The target is 2-iminobutanoate/2-iminopropanoate deaminase, shown here as a sequence that may be a single domain of the protein.

Target sequence: MKTVINTNNAPAPIGPYSQAIRAGNFLFASGQIAINPANGELVLDDIKTETKQVMENINAILTEAGIDFSHIVKTSIFLKDMQNFALVNEVYGTYFSDNFPARETVQVAALPKNVNVEITVTAFKP

The starting design is a 68-residue minibinder: GLSEAEREAQLIQKAEDVKAKLEAEGYEPTLSVEYWTSDKGNKYALARVRYKDKQGRPALFAFFQRLN

Here is the predicted structure of the unmutated complex.
Amino acid sequence: MKTVINTNNAPAPIGPYSQAIRAGNFLFASGQIAINPANGELVLDDIKTETKQVMENINAILTEAGIDFSHIVKTSIFLKDMQNFALVNEVYGTYFSDNFPARETVQVAALPKNVNVEITVTAFKP
Amino acid sequence: GLSEAEREAQLIQKAEDVKAKLEAEGYEPTLSVEYWTSDKGNKYALARVRYKDKQGRPALFAFFQRLN
Repeated sequence: MKTVINTNNAPAPIGPYSQAIRAGNFLFASGQIAINPANGELVLDDIKTETKQVMENINAILTEAGIDFSHIVKTSIFLKDMQNFALVNEVYGTYFSDNFPARETVQVAALPKNVNVEITVTAFKP
Repeated sequence: GLSEAEREAQLIQKAEDVKAKLEAEGYEPTLSVEYWTSDKGNKYALARVRYKDKQGRPALFAFFQRLN
């Protein structure tokens, strides 16, 4: 069974994708960038603030799906500049207590809308 | 629009409503609020409600708001 997840508390899709898809016990979220869903503007003040907006967009999607960060099994972190890793990781870490998800972090040539951070999550809840 | 104080009050009220609902369901949530000013001078708040679910796993609700 495949269910579309959609909330006004995360950035609206601007193309042929869903904010997330629930397939059985798994949730697959689209990569999130720091768009403020209330006004559609980018939040790029500094890397920590940018990362917080990204994580809050993920939080809104998880909440709409009836799950939370403890259900995340995999994250992918895409960075424009690997020198930002420590600050991004600091903010990211505040959303988990233990049982951390599997993760990759990679530097990329470009991200949508010239942002510095994009994070994608996969969650599992039996 | 809303003033900084009104935006802050709305943020805190959202977190308090979640905390109260969790308490009514038998959980022991805690609420904290983090404030900061970005490098561009914009003011932000992040309210977090942390608790342990029925299986003892950590859980979190968070509310993020630009105040100005």

The site is a helical surface bearing the target's T49, K52, Q53, E56, N59 and T63, flanked by loops that carry V43, D45 and D46, and G66, I67 and D68. The binder meets it with three strands and a loop. All structures and outcomes here are computational predictions, and none comes from an assay.

Each mutant is made from the best design so far, called the reference, and compared with it. Swaps always name binder positions.

## Y44M

Does Y44M tend to improve or spoil binding?

Prediction: It tends to spoil it, so the reference stays.

On the binder's second strand, Y44 rests against the target's V43, D45 and T49 and hydrogen-bonds to D45. The mutant has no reliably modelled placement. Methionine offers neither a flat ring nor a hydroxyl, and either loss could matter.

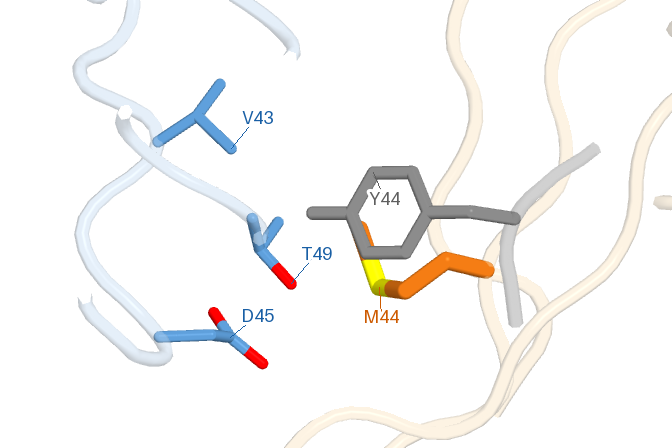
Y44M near the target's V43, D45 and T49, with the old side chain gray, the new one orange and target residues blue. Dashes in these pictures mark polar contacts in a single prediction; only those that persist from model to model count as bonds in the text.

## R57S

Is R57S better, worse or a tie?

Prediction: Better, and it becomes the reference.

Neither arginine nor the much smaller serine makes a lasting contact with the target from this third-strand position, so the contacts leave the gain unexplained.

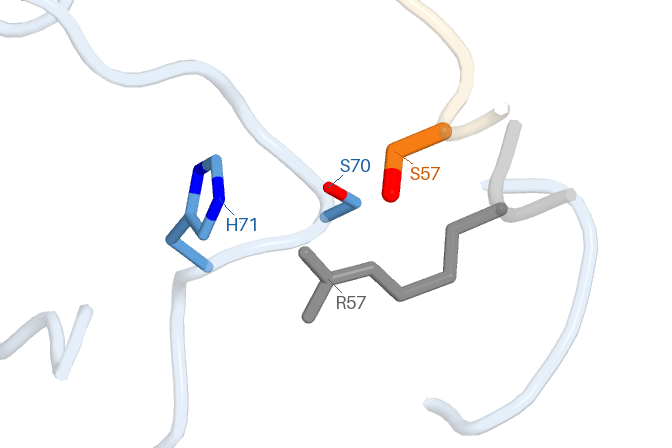
R57S with the target's S70 and H71.

## E34L+A62L

Would E34L+A62L outcompete the reference for the target?

Prediction: No, it would plausibly lose, and both swaps are dropped.

The binder's E34, on the first strand, forms a salt bridge with the target's K52, which leucine cannot do. Its A62, on the third, only grazes the target's E56 and N59. The mutant finds no dependable pose, and this comparison cannot divide the blame between lost charge and added bulk.

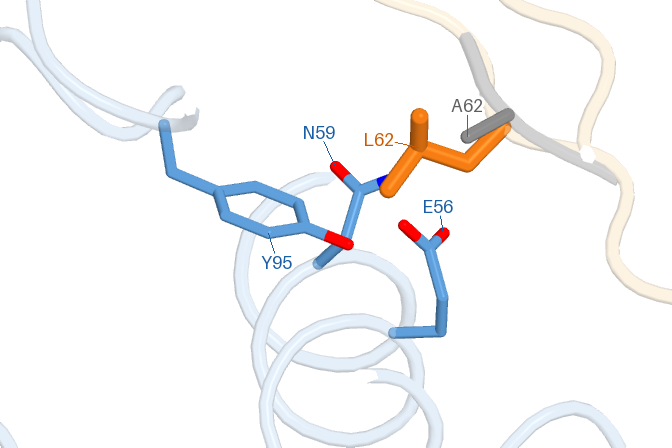
A62L, laid onto the earlier design's pose, with the target's E56, N59 and Y95.

## L46V+D53E

Does L46V+D53E hold onto the target as well as the reference does?

Prediction: No, it holds less well and is set aside.

Both swaps lie on the second strand. L46 lies against the target's E56, whereas the shorter valine just brushes K52 and E56. Glutamate at binder position 53, like aspartate, sits near the target's similarly charged D68. The binder's A62 gains a backbone hydrogen bond to the target's N59, but its R48 comes near the target's positive K52. Thinner packing and repulsion may both contribute.

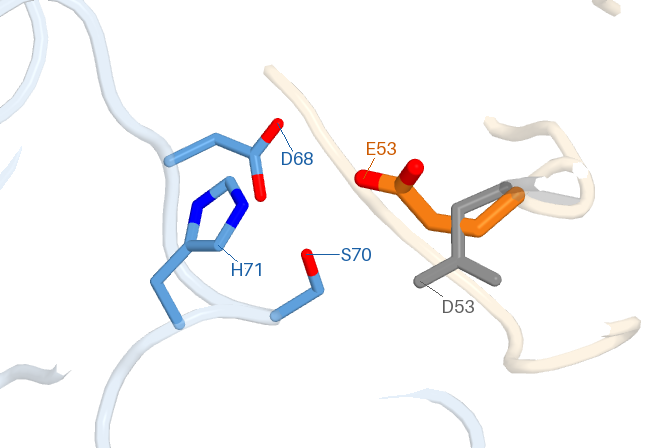
D53E with the target's D68, S70 and H71, the old binder laid onto the new pose.

## A59V+A62I

Is A59V+A62I likely to help or harm binding?

Prediction: It is likely to harm it, and the reference stands.

These third-strand alanines touch the target only lightly, A59 at D68 and A62 at E56 and N59. With branched side chains at both, the binder cannot be placed with confidence. Crowding is possible, though neither swap can be singled out.

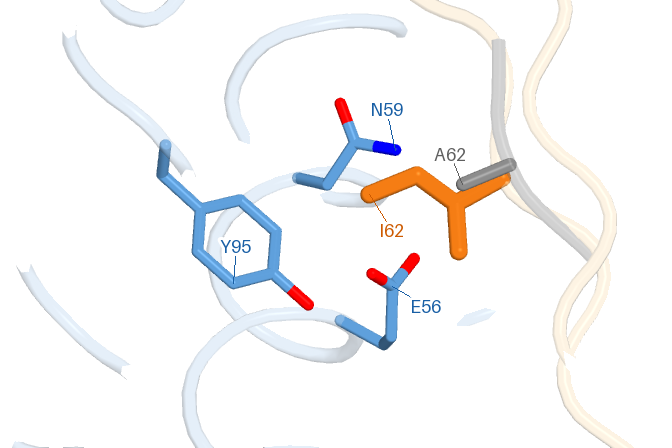
A62I, laid onto the earlier design's pose, with the target's E56, N59 and Y95.

## A62L

Which tag fits A62L alone: better, worse or tie?

Prediction: Worse, so alanine stays.

Replacing alanine's light touch on the target's E56 and N59 is enough to make the pose uncertain, even with the binder's E34 intact. Every mutant with a larger residue here loses, suggesting little room against the helix. The cost of E34L itself remains unknown.

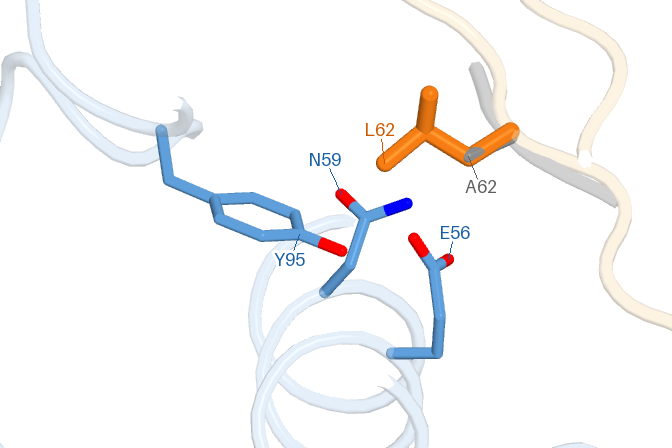
A62L with the target's E56, N59 and Y95.

## S38K+K40Y

Would S38K+K40Y beat the reference to the target?

Prediction: No, it would plausibly lose by a wide margin, and neither swap is kept.

The binder's S38, on the first strand, nestles against the target's D45 and hydrogen-bonds to it, while K40 leans on D45 from the neighbouring loop. No convincing pose emerges for the mutant. Lysine might seem a natural partner for aspartate, but the bulkier pair may disrupt a close polar fit.

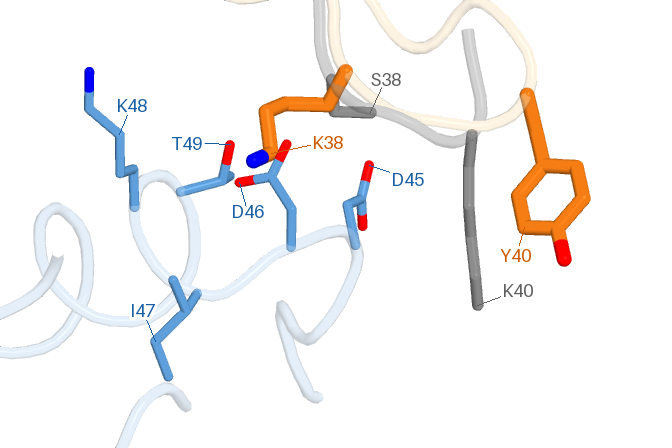
S38K+K40Y, laid onto the earlier design's pose, with the target's D45, D46, I47, K48 and T49.

## D39F

Does D39F keep as good a grip on the target?

Prediction: No, its grip is weaker, and D39 stays.

The binder's loop residue D39 sits against the target's D46 and forms a backbone hydrogen bond with it, despite their shared negative charge. Phenylalanine preserves the bond and the packing while removing that repulsion, so the contacts do not account for the loss.

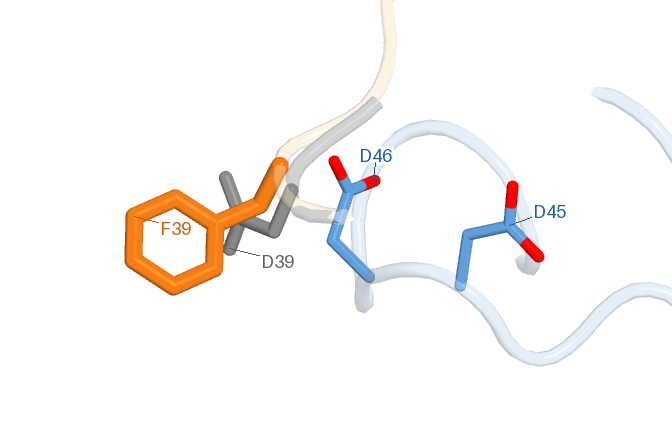
D39F with the target's D45 and D46.

## P58E+L60V

Does P58E+L60V tend to strengthen or weaken binding?

Prediction: It tends to strengthen it greatly, and this mutant is the new reference.

On the third strand, P58 only skims the target's D68, and L60 its N59 and T63. Now E58 packs against D68 and makes a backbone hydrogen bond to it, while V60 rests on N59 and makes one to T63. The binder's W36 and L46 also gain packing on the target's T49 and K52 respectively, and its S57 bonds to the backbone of the target's G66.

Replacing proline frees a backbone NH, and valine favors strands, so the pair may seat this strand more closely. Their separate shares are unknown.

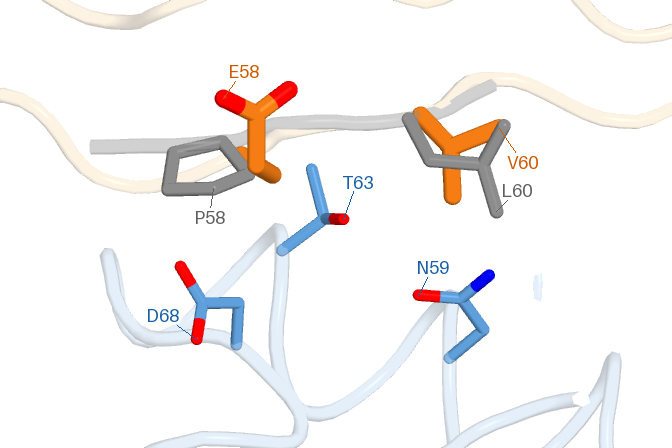
P58E+L60V with the target's N59, T63 and D68, the old binder laid onto the new pose.

## F64D

Does F64D rate as better, worse or a tie?

Prediction: Far worse, and it is discarded.

In the reference, the third strand's F64 covers the target's V43, T49, K52 and Q53, with a backbone hydrogen bond to N36. Aspartate leaves the binder without a reliable placement. A short, charged group probably cannot replace a ring that buries the carbon-rich parts of those side chains.

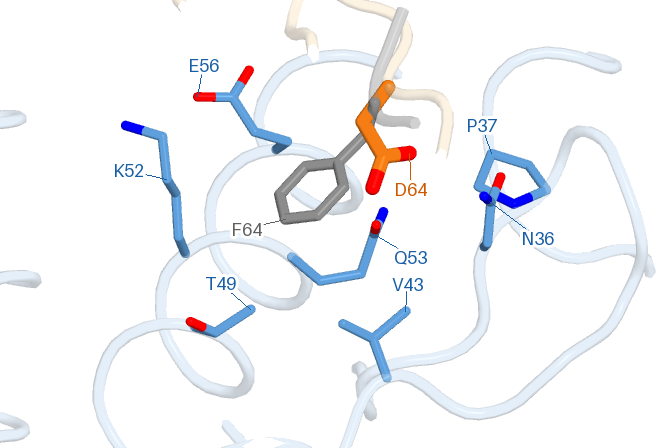
F64D with the target's N36, V43, T49, K52, Q53 and E56.

## D39G

Would D39G win a contest with the reference for the target?

Prediction: Plausibly not; they look evenly matched, so the reference is unchanged.

Glycine keeps the backbone hydrogen bond to the target's D46 and sheds both the packing and the repulsion. Either those changes offset each other or the side chain contributes little.

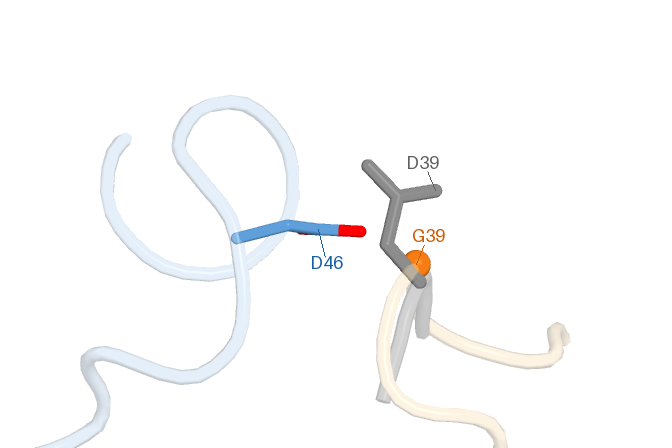
D39G with the target's D46.

## D39H

Does D39H hold the target as firmly as the reference does?

Prediction: No, less firmly, so it is not carried forward.

Histidine retains the backbone bond and the packing on the target's D46, as phenylalanine does. The contacts again give no reason for the loss. Since both rings lose while glycine ties, this loop position may tolerate bulk poorly.

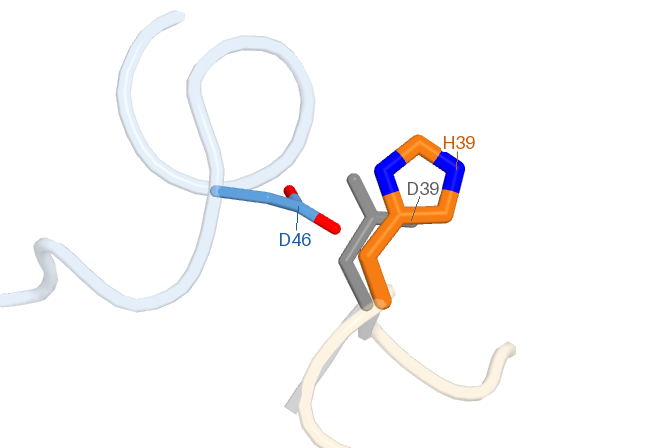
D39H with the target's D46.

## F64K

Should F64K improve binding or spoil it?

Prediction: It should spoil it badly, and F64 is retained.

Lysine hydrogen-bonds to the target's Q53 but gives up the ring's broad packing and the backbone bond to N36. The binder's W36 also loses its packing on the target's T49, and its S57 loses hold of the target's G66 and I67. The disturbance appears to spread across the interface.

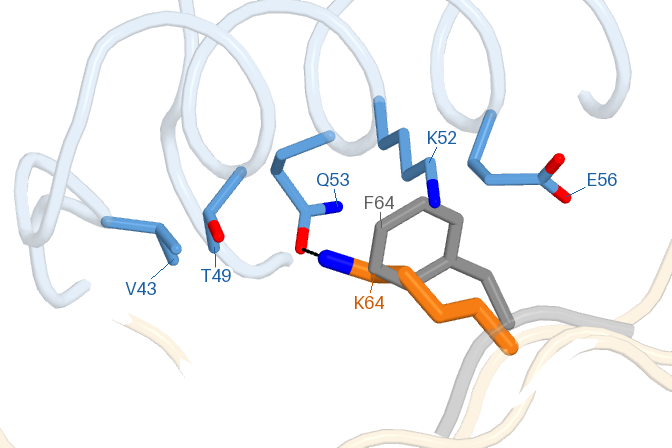
F64K with the target's V43, T49, K52, Q53 and E56, the old binder laid onto the new pose.

## F64R

Better, worse or tie: where does F64R fall?

Prediction: Far worse, leaving the reference in place.

Arginine bonds to and lies against the target's Q53, but the contacts with N36, V43, T49 and K52 disappear. Charges of both signs fare badly here, suggesting that this patch prefers nonpolar cover.

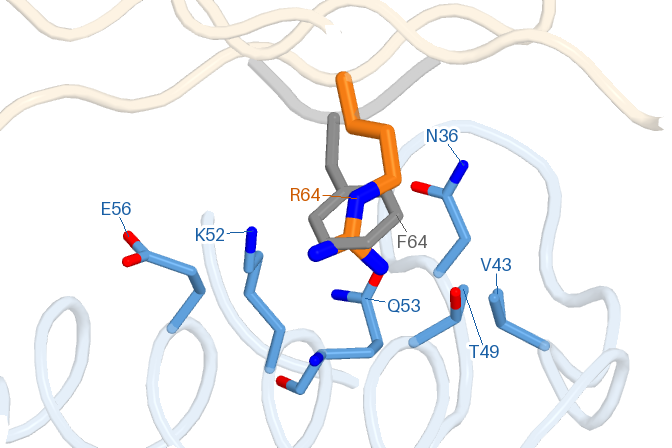
F64R with the target's N36, V43, T49, K52, Q53 and E56.

## Y44W

Would Y44W outcompete the reference?

Prediction: Yes, plausibly it would, and it takes over as the reference.

Tryptophan preserves tyrosine's packing on the target's V43, D45 and T49 and still hydrogen-bonds to D45. The binder's K40 gains a bond to the backbone of that same aspartate. Given methionine's loss, a broad ring with a hydrogen-bond donor seems to suit this spot.

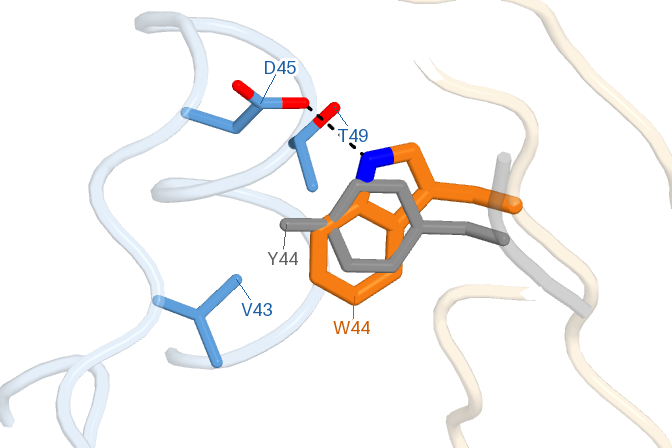
Y44W with the target's V43, D45 and T49.

## D53N+F64I

Does D53N+F64I hold onto the target as well as the reference does?

Prediction: Yes, and even better, so both swaps are kept.

Where the binder's D53 hardly reaches the target's G66, neutral N53 hydrogen-bonds to its backbone. I64 keeps the backbone bond to the target's N36 and the packing on Q53, trading T49 and K52 for E56. The binder's A62 also settles against E56, while its S57 loses a bond to the target's K125. Isoleucine fits the apparent preference for nonpolar cover, but neither swap can claim the gain alone.

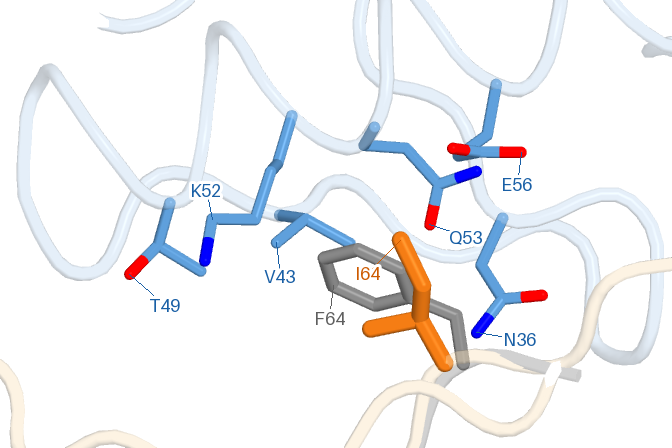
F64I with the target's N36, V43, T49, K52, Q53 and E56.

## What the target wants

The best design carries Y44W+D53N+R57S+P58E+L60V+F64I. It is predicted to bind far better than the start, with a confidently modelled interface.

Final sequence: GLSEAEREAQLIQKAEDVKAKLEAEGYEPTLSVEYWTSDKGNKWALARVRYKNKQGSEAVFAFIQRLN

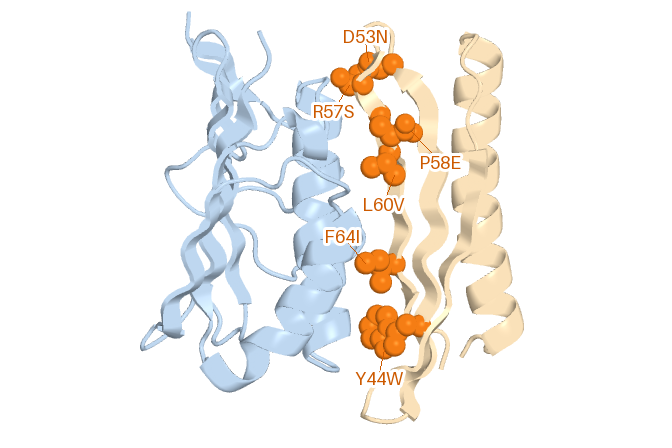
The final complex, with the target pale blue, the binder pale orange and side chains that differ from the start as orange spheres.

The predictions favor a hydrogen-bonding aromatic at binder position 44, over the target's V43, D45 and T49, and a hydrophobic residue at binder position 64, against the target's Q53. They also favor the binder's E58 and V60 together, making backbone bonds to the target's D68 and T63, with polar N53 and S57 beside the target's G66.

Other modelled contacts look worth preserving, though their individual value is untested. The binder's S38, K40 and N42 surround the target's D45, and its W36 covers the target's T49 and K52. Its E34 and R48 form salt bridges with the target's K52 and E56 respectively, and its L46 packs against that E56.

On the binder, the predictions argue against a charge at 64, methionine at 44, a ring at 39, enlarging A62, and adding bulk at 38 and 40 together.